# Side chains at the interface: a minibinder for phosphatidylcholine transfer protein

The starting design was a 69-residue minibinder that laid two helices against phosphatidylcholine transfer protein. All structures and binding outcomes here were computed with a model, and none was measured.

Target sequence: MAVVTFEDQEFENVCKELQSPQLDGGWEFFTESHDVQIHRLYREESGLYEYKVLGTLSDVSPQVCADVYMDLEYRKQWDSYVNELYEREVEGKKVIYWHVNFPMFMSNRDYVYMRELREFDVDCGHVWAVLAQSTTLGDVPEKDGVIRVDDYKCSLVFASDGKQGTKAFMYYYDNPKGMIPTFIINWAAKTGVPGFLTSMQKACRKYPEFCSKRKTATS

Starting binder sequence: QKLPPAERQRRMDELQAMKEPLLAELMEVQVLHIVAMDGRDIAYYQREINRLEYEVGVLIQQYMALAAQ

Predicted complex (target, then binder):
């Protein structure tokens, strides 16, 4: 799909998930680790799973979580799997290129996607929601030895946990293509998702320092 | 040289058994790396991650080579 448009209803739906995840219709418990609970749903069309993740990022505000998640320059510092990550404008739309280092001698993957952040006031407080999806906009050339992923969708929602921290909901589906053993896919979901949230929590704590340094350097 | 089917399966089972504790250790070291505050600890855990990823990768390649016979 060339241009991705995120509908109001999609934002409303994911915000509800944070309060009460919809697990009807075959969602099964997968794992729980480090205050992160994961459910998954088998997608027959691909033989892969969709994932729903609930987690808590203690002692960091949801505003900072959203700012950190949206800051691609900062992500390159704390996300060790990033090979290349940048945003460019194409036909008035922001398109993101994301090249990921895959471990264990697997071929790297790259992604081209669009995303949108919106803020809402709902009954339980203020919510930040980010929707993201693969796009073909910008005709980004494929690279030799790098597998282009074209079926990626991710939603991430942040709100106050009622204390000093953040509760988060994430939905994602990723078809990494190629020959990846099933046990590696399962390990990556069990380990990589909690690891990502923990890394982001640590990054959130250091974000004021990063912003201060960046402001001085660009002046 | 292809292995007889029974021996091939035994080798694949051995490789699978070797990978599981390494993946478990990798998970633990990744957490330690993420939470580390001291630069020496961060560097130490990064080297451990690199070593474990390499060791698992070698075992995966051997497993996949046998599976393709």
């Amino acid at each position: 799909m060339a241009v991705v448009t995120f509908e109001d209803q999609e934002f409303e739906n994911v915000c509800k998930e944070l309060q009460s995840p919809q697990l009807d219709g075959g969602w099964e418990f997968f794992t729980e680790s480090h205050d992160v609970q994961i459910h998954r749903l088998y997608r027959e069309e691909s033989g892969l799973y969709e994932y729903k993740v609930l987690g808590t990022l203690s002692d960091v505000s949801p505003q900072v979580c959203a700012d950190v998640y949206m800051d691609l320059e900062y992500r390159k510092q704390w996300d060790s799997y990033v090979n290349e990550l940048y945003e460019r404008e194409v036909e008035g739309k922001k398109v993101i290129y994301w090249h990921v280092n895959f471990p264990m001698f697997m071929s790297n993957r790259d992604y081209v996607y669009m995303r949108e952040l919106r803020e809402f006031d709902v009954d339980c407080g203020h919510v930040w929601a980010v929707l993201a999806q693969s796009t073909t906009l910008g005709d980004v050339p494929e690279k030799d030895g790098v597998i282009r992923v074209d079926d990626y969708k991710c939603s991430l929602v942040f709100a106050s946990d009622g204390k000093q921290g953040t509760k988060a909901f994430m939905y994602y589906y990723d078809n990494p293509k190629g020959m990846i053993p099933t046990f590696i896919i399962n390990w990556a979901a069990k380990t990589g998702v909690p690891g990502f949230l923990t890394s982001m929590q640590k990054a959130c704590r250091k974000y004021p320092e990063f912003c201060s340094k960046r402001k001085t350097a660009t002046s | 040289q292809k292995l007889p089917p029974a021996e091939r399966q035994r080798r694949m089972d051995e490789l699978q058994a070797m990978k599981e504790p390494l993946l478990a250790e990798l998970m633990e070291v990744q957490v330690l790396h993420i939470v580390a505050m001291d630069g020496r600890d961060i560097a130490y855990y990064q080297r451990e991650i690199n070593r474990l990823e390499y060791e698992v990768g070698v075992l995966i390649q051997q497993y996949m080579a046998l599976a393709a016979q």

Helix 1 of the binder, from K19 to I34, followed a helical stretch of the target that included F183, W187, T191 and T198. Binder residues I34 and A36 made backbone hydrogen bonds to target K202. Helix 2, from E53 to M64, lay mainly against target loops, especially the hydrophobic run of P103, M104 and F105. Each helix also formed a hydrogen bond to target Y81.

Each design was made from, and compared with, the best one so far, called the incumbent. All substitutions were in the binder.

## 1. E53L

E53, on helix 2, hydrogen-bonded to target Y81 and rested against target P103. The predicted effect of E53L on binding was detrimental.

The variant could not be placed reliably on the target. Leucine cannot accept a hydrogen bond through its side chain, so losing that polar partner for Y81 may have contributed.

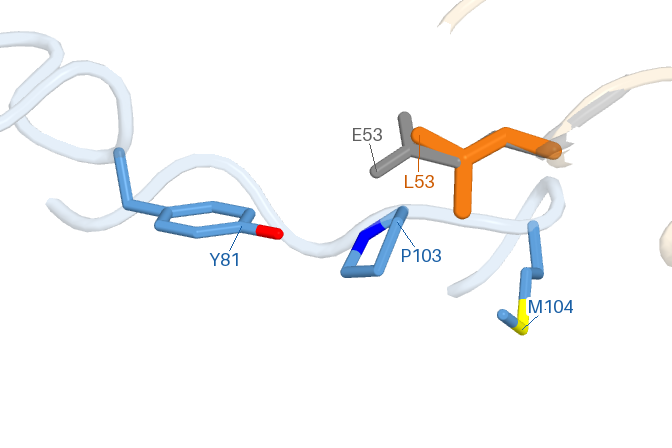
E53L laid onto the incumbent's pose near target Y81, P103 and M104, with the old side chain gray, the new one orange and target residues blue. Here and below, any dashes link polar atoms that lie close in one sampled model; the text goes by what most predictions agree on, which may be fewer bonds.

## 2. G57Q

G57, on helix 2, only grazed target M104 and F105. Per the model, G57Q probably lowered affinity for the target.

No dependable arrangement of the complex emerged. Glycine has only a hydrogen for a side chain, and glutamine may have needed more room than the target loop allowed.

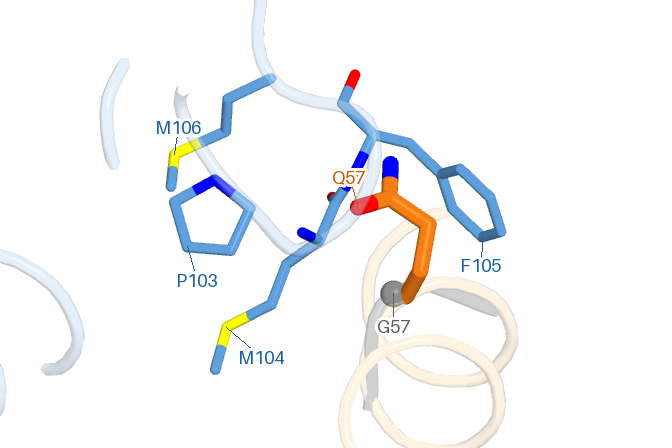
G57Q laid onto the incumbent's pose, with target P103, M104, F105 and M106.

## 3. V58M

V58, on helix 2, lay against target F105. Relative to the incumbent, V58M did not appreciably alter the predicted association, and it was not kept.

Methionine touched the same ring. Either hydrophobic side chain apparently sufficed, and the extra length found no new partner.

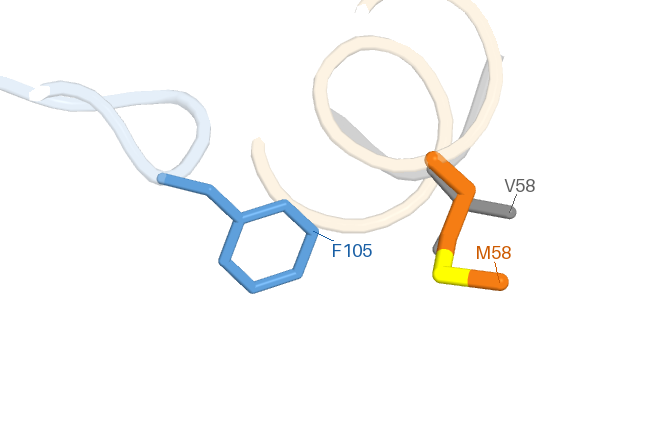
V58M beside target F105.

## 4. Q30M

Q30, on helix 1, hydrogen-bonded to target Y81 and leaned on target W187. The computed outcome of Q30M was no real change in binding, so glutamine stayed.

Methionine gave up the hydrogen bond, kept W187 and reached target T191. The added packing may have offset the lost polar interaction.

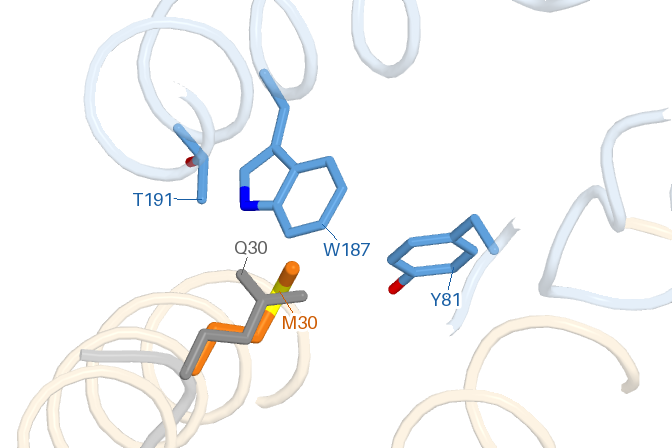
Q30M with target Y81, W187 and T191.

## 5. L26E

L26, on helix 1, sat against target W187. After L26E, the binder showed a loss in predicted affinity relative to the incumbent.

The model could not settle on a binding mode. A carboxylate is costly to remove from water, which probably made glutamate a poor cover for the tryptophan's largely nonpolar surface.

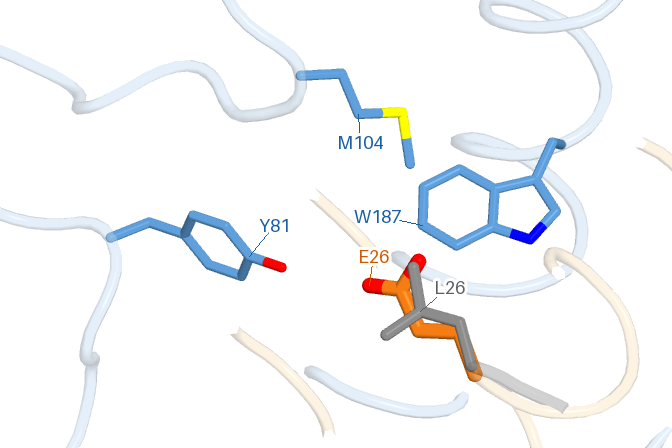
L26E laid onto the incumbent's pose, with target Y81, M104 and W187.

## 6. L23S

L23, on helix 1, nestled among target M104, F183 and W187, and made a backbone hydrogen bond to W187. The modelled effect of L23S on binding was unfavorable.

The variant's position on the target was uncertain. Small, polar serine presumably could not fill the hydrophobic space where leucine had bridged the target's loop and helix.

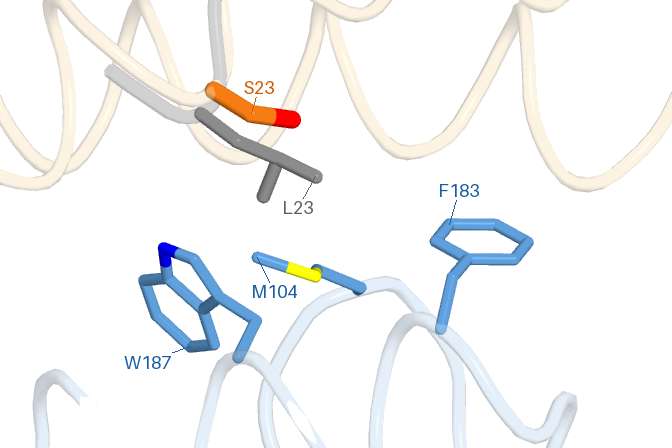
L23S laid onto the incumbent's pose, with target M104, F183 and W187.

## 7. G57I

This design put a branched hydrophobic residue in place of the glycine that skimmed target M104 and F105. According to the model, G57I probably reduced affinity.

Again, no trustworthy placement was found. Polar glutamine and nonpolar isoleucine had both done worse than glycine, suggesting a problem of size more than polarity.

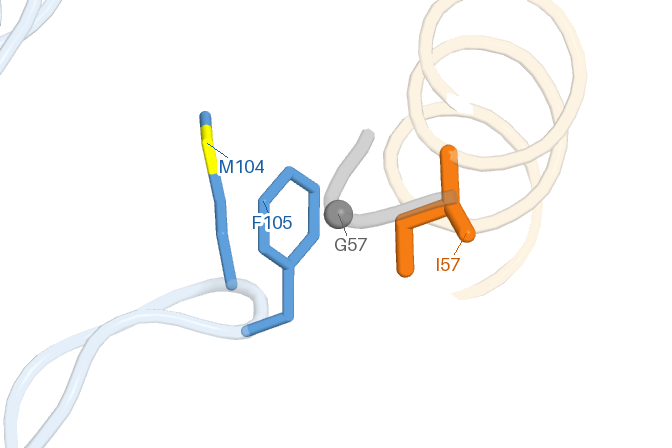
G57I with target M104 and F105.

## 8. I60L

I60, on helix 2, contacted target M104 and I184. Relative to the incumbent, still the starting design, I60L strengthened the predicted association and was carried forward.

Leucine met target M106, P181 and I184, while binder Y63 gained contact with target F183. The two amino acids are isomers, so the benefit plausibly came from shape: leucine branches farther from the backbone, which may have fitted this patch better and generally suits a helix.

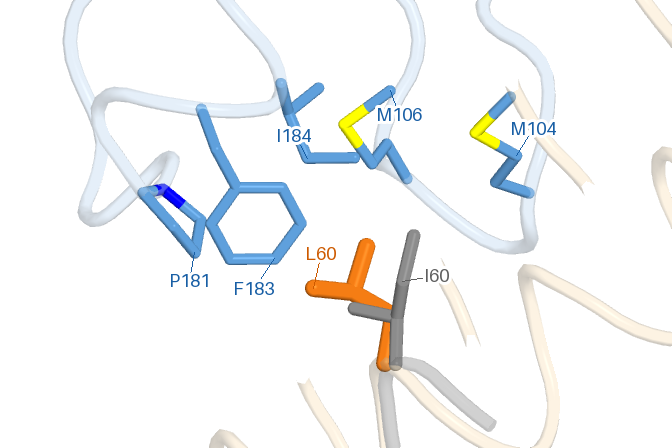
I60L among target M104, M106, P181, F183 and I184.

## 9. V31Y

V31, on helix 1, had no consistent contact with the target. The outcome of V31Y was a large gain in predicted binding, and the incumbent became I60L/V31Y.

Tyrosine reached H34, in a target loop. Its long aromatic side chain probably spanned a gap that valine could not, extending the interface without sacrificing an existing contact.

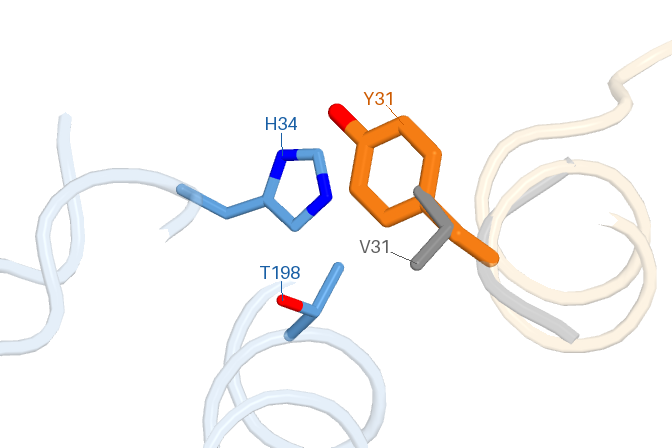
V31Y with target H34 and T198.

## 10. L23W

In the incumbent, L23 touched target M104, F183, I184 and W187 and retained its backbone hydrogen bond. After L23W, the binder showed a large loss in computed affinity.

Tryptophan had the same neighbors but lacked that bond. Binder Q30 switched its hydrogen bond from target Y81 to W187, binder M27 moved from target T191 to W187, and binder Q16 left target F183. Binder H33 gained a backbone hydrogen bond to target K202. The bulky ring apparently disturbed the seating of helix 1. Together with L23S, this suggested a site sized for leucine.

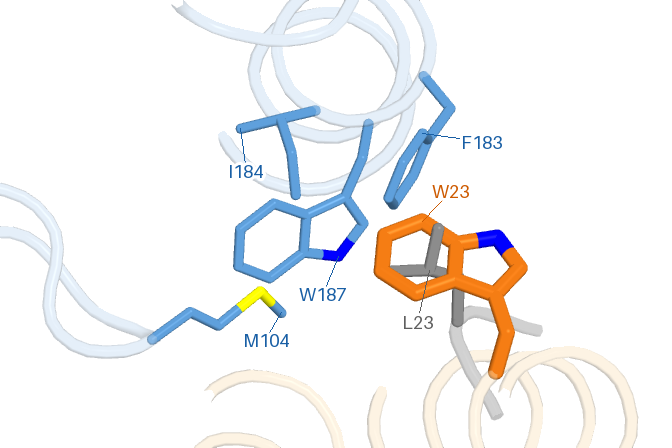
L23W among target M104, F183, I184 and W187.

## 11. G57I in the I60L/V31Y background

G57 still only brushed target M104 and F105. The predicted effect of G57I in this background was strongly detrimental.

Isoleucine pressed against F105, and the binder shifted. Binder Q16 and K19 lost target F183, and binder L23 lost target I184. Binder M27 gained target W187, while binder Y31 met target G195 and hydrogen-bonded to target T198. These additions did not compensate, probably because the side chain had wedged the binder out of a better fit.

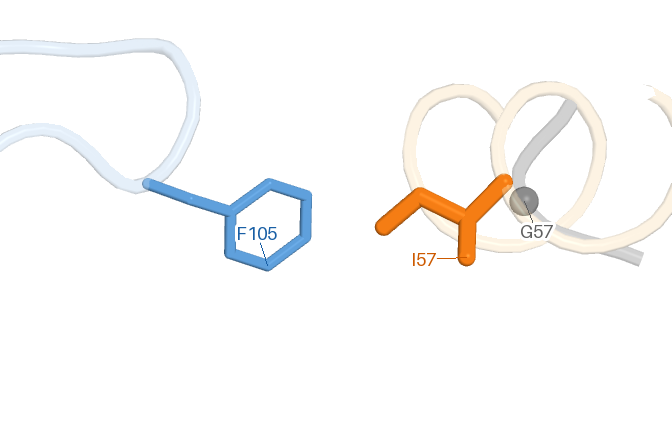
G57I beside target F105, with the incumbent laid onto the new pose.

## 12. Y54I

Y54, on helix 2, rested against target F105. Per the model, Y54I probably lowered affinity by a wide margin.

Isoleucine scarcely reached F105, and binder V58 lost its contact with that residue too. The target's phenylalanine seemed to favor the reach and broad face of an aromatic partner.

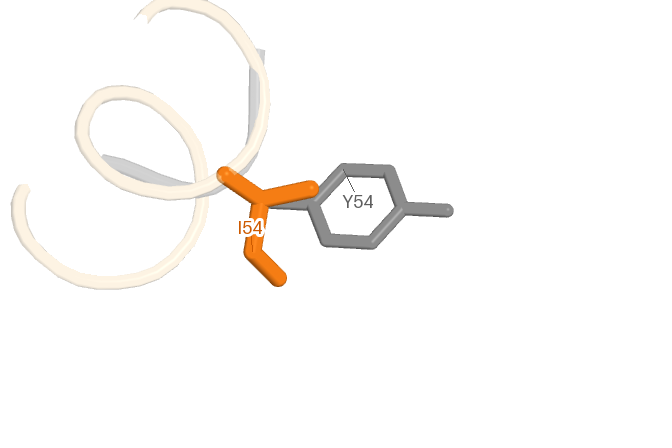
Y54I, with the incumbent laid onto the new pose and no target residue near enough to be drawn.

## 13. G57T

Threonine, smaller than the earlier replacements, took the place of the glycine bordering target M104 and F105. Relative to the incumbent, G57T greatly weakened the modelled association.

Threonine contacted F105, and binder L60 gained target F183. However, binder L23 lost target I184, binder E53 lost target P103, and binder Q30 lost its hydrogen bond to target Y81. Even a modest side chain appeared to obstruct the close approach that glycine permitted.

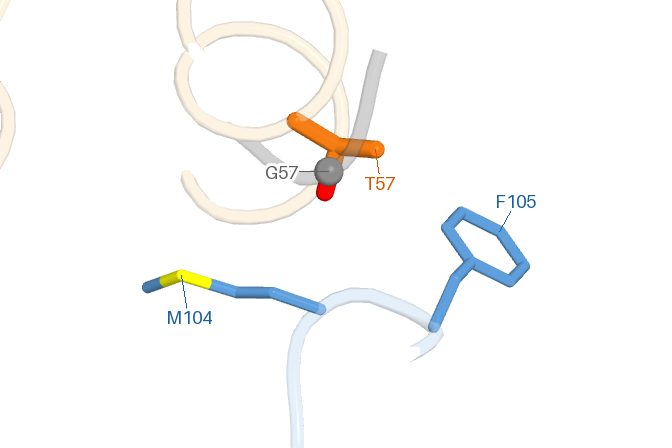
G57T with target M104 and F105.

## 14. L26Y

Here an aromatic residue replaced the leucine lying against target W187. The outcome of L26Y was a large loss of predicted binding.

Tyrosine kept W187 and added target M104, while binder V58 lost target F105. These contacts did not readily explain so large a drop. As glutamate had also fared poorly, the position may favor a compact, wholly nonpolar side chain.

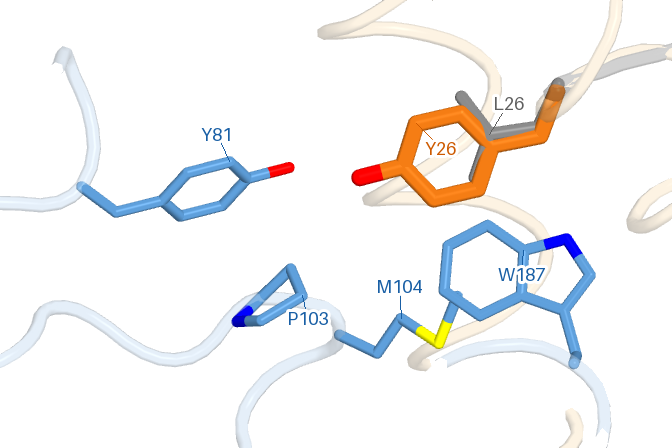
L26Y with target Y81, P103, M104 and W187.

## 15. K19Q

K19, on helix 1, lay against target F183. After K19Q, the binder showed a large gain in predicted affinity, and the incumbent became I60L/V31Y/K19Q.

Glutamine kept the F183 contact. On helix 2, Q61 gained a hydrogen bond to the backbone of target M104, and V58 lost target F105. A neutral amide may have been easier than a charged lysine to accommodate beside a hydrophobic ring, although the contacts alone did not establish the cause.

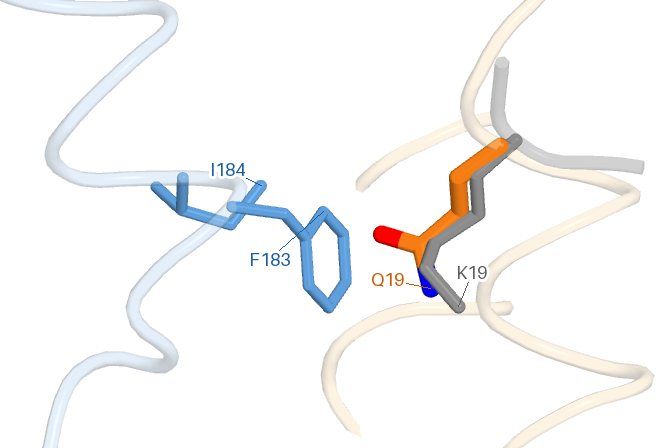
K19Q with target F183 and I184.

## 16. Q61D

Q61 touched target F105 and now hydrogen-bonded to the backbone of target M104. The computed effect of Q61D on binding was neutral, and the incumbent stood.

Aspartate kept F105 but lost the hydrogen bond, while binder V58 regained F105. Either that bond contributed little or the restored packing balanced its loss.

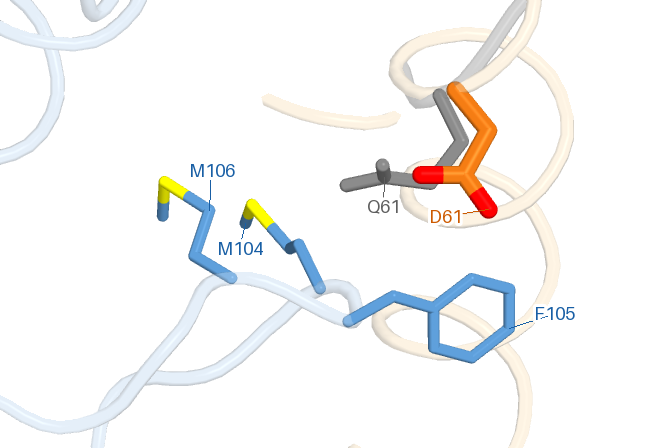
Q61D with target M104, F105 and M106.

## The best design and what the target favors

The best design of the series was K19Q/V31Y/I60L. Its predicted binding was far better than that of the starting design, and its interface was modelled with confidence.

Final binder sequence: QKLPPAERQRRMDELQAMQEPLLAELMEVQYLHIVAMDGRDIAYYQREINRLEYEVGVLLQQYMALAAQ

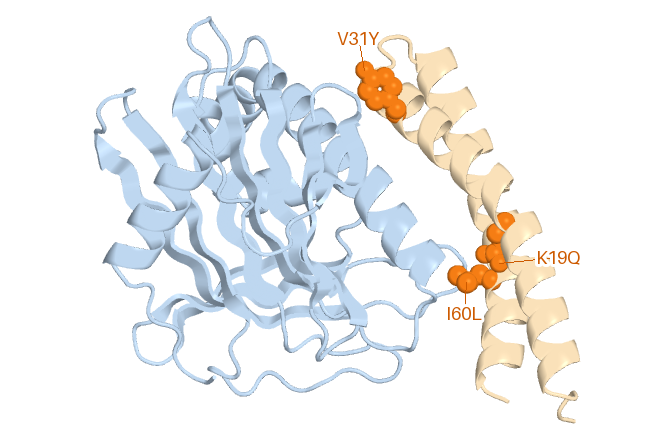
The whole final complex, with the target pale blue, the binder pale orange and the side chains of K19Q/V31Y/I60L as orange spheres.

The predictions favored a closely fitted hydrophobic center, with leucine at binder positions 23, 26 and 60 covering target M104, M106, P181, F183, I184 and W187. At positions 23 and 26, both polar replacements and larger aromatic ones were unfavorable. At position 60, leucine was preferred even to its isomer.

Beside target F105, they favored an aromatic residue at binder position 54 and glycine at 57, where every side chain tried lowered predicted affinity. Along helix 1, they favored neutral glutamine over lysine at position 19, next to target F183, and tyrosine at 31, which reached target H34 and T198 in the final complex.

Binder position 53 did better with glutamate than with leucine, although its hydrogen bond to target Y81 was absent from the final complex. Binder positions 30, 58 and 61 each tolerated the one alternative tried. Overall, the predictions favored extending the interface where there was room, while avoiding added charge, cavities or extra bulk at its hydrophobic center.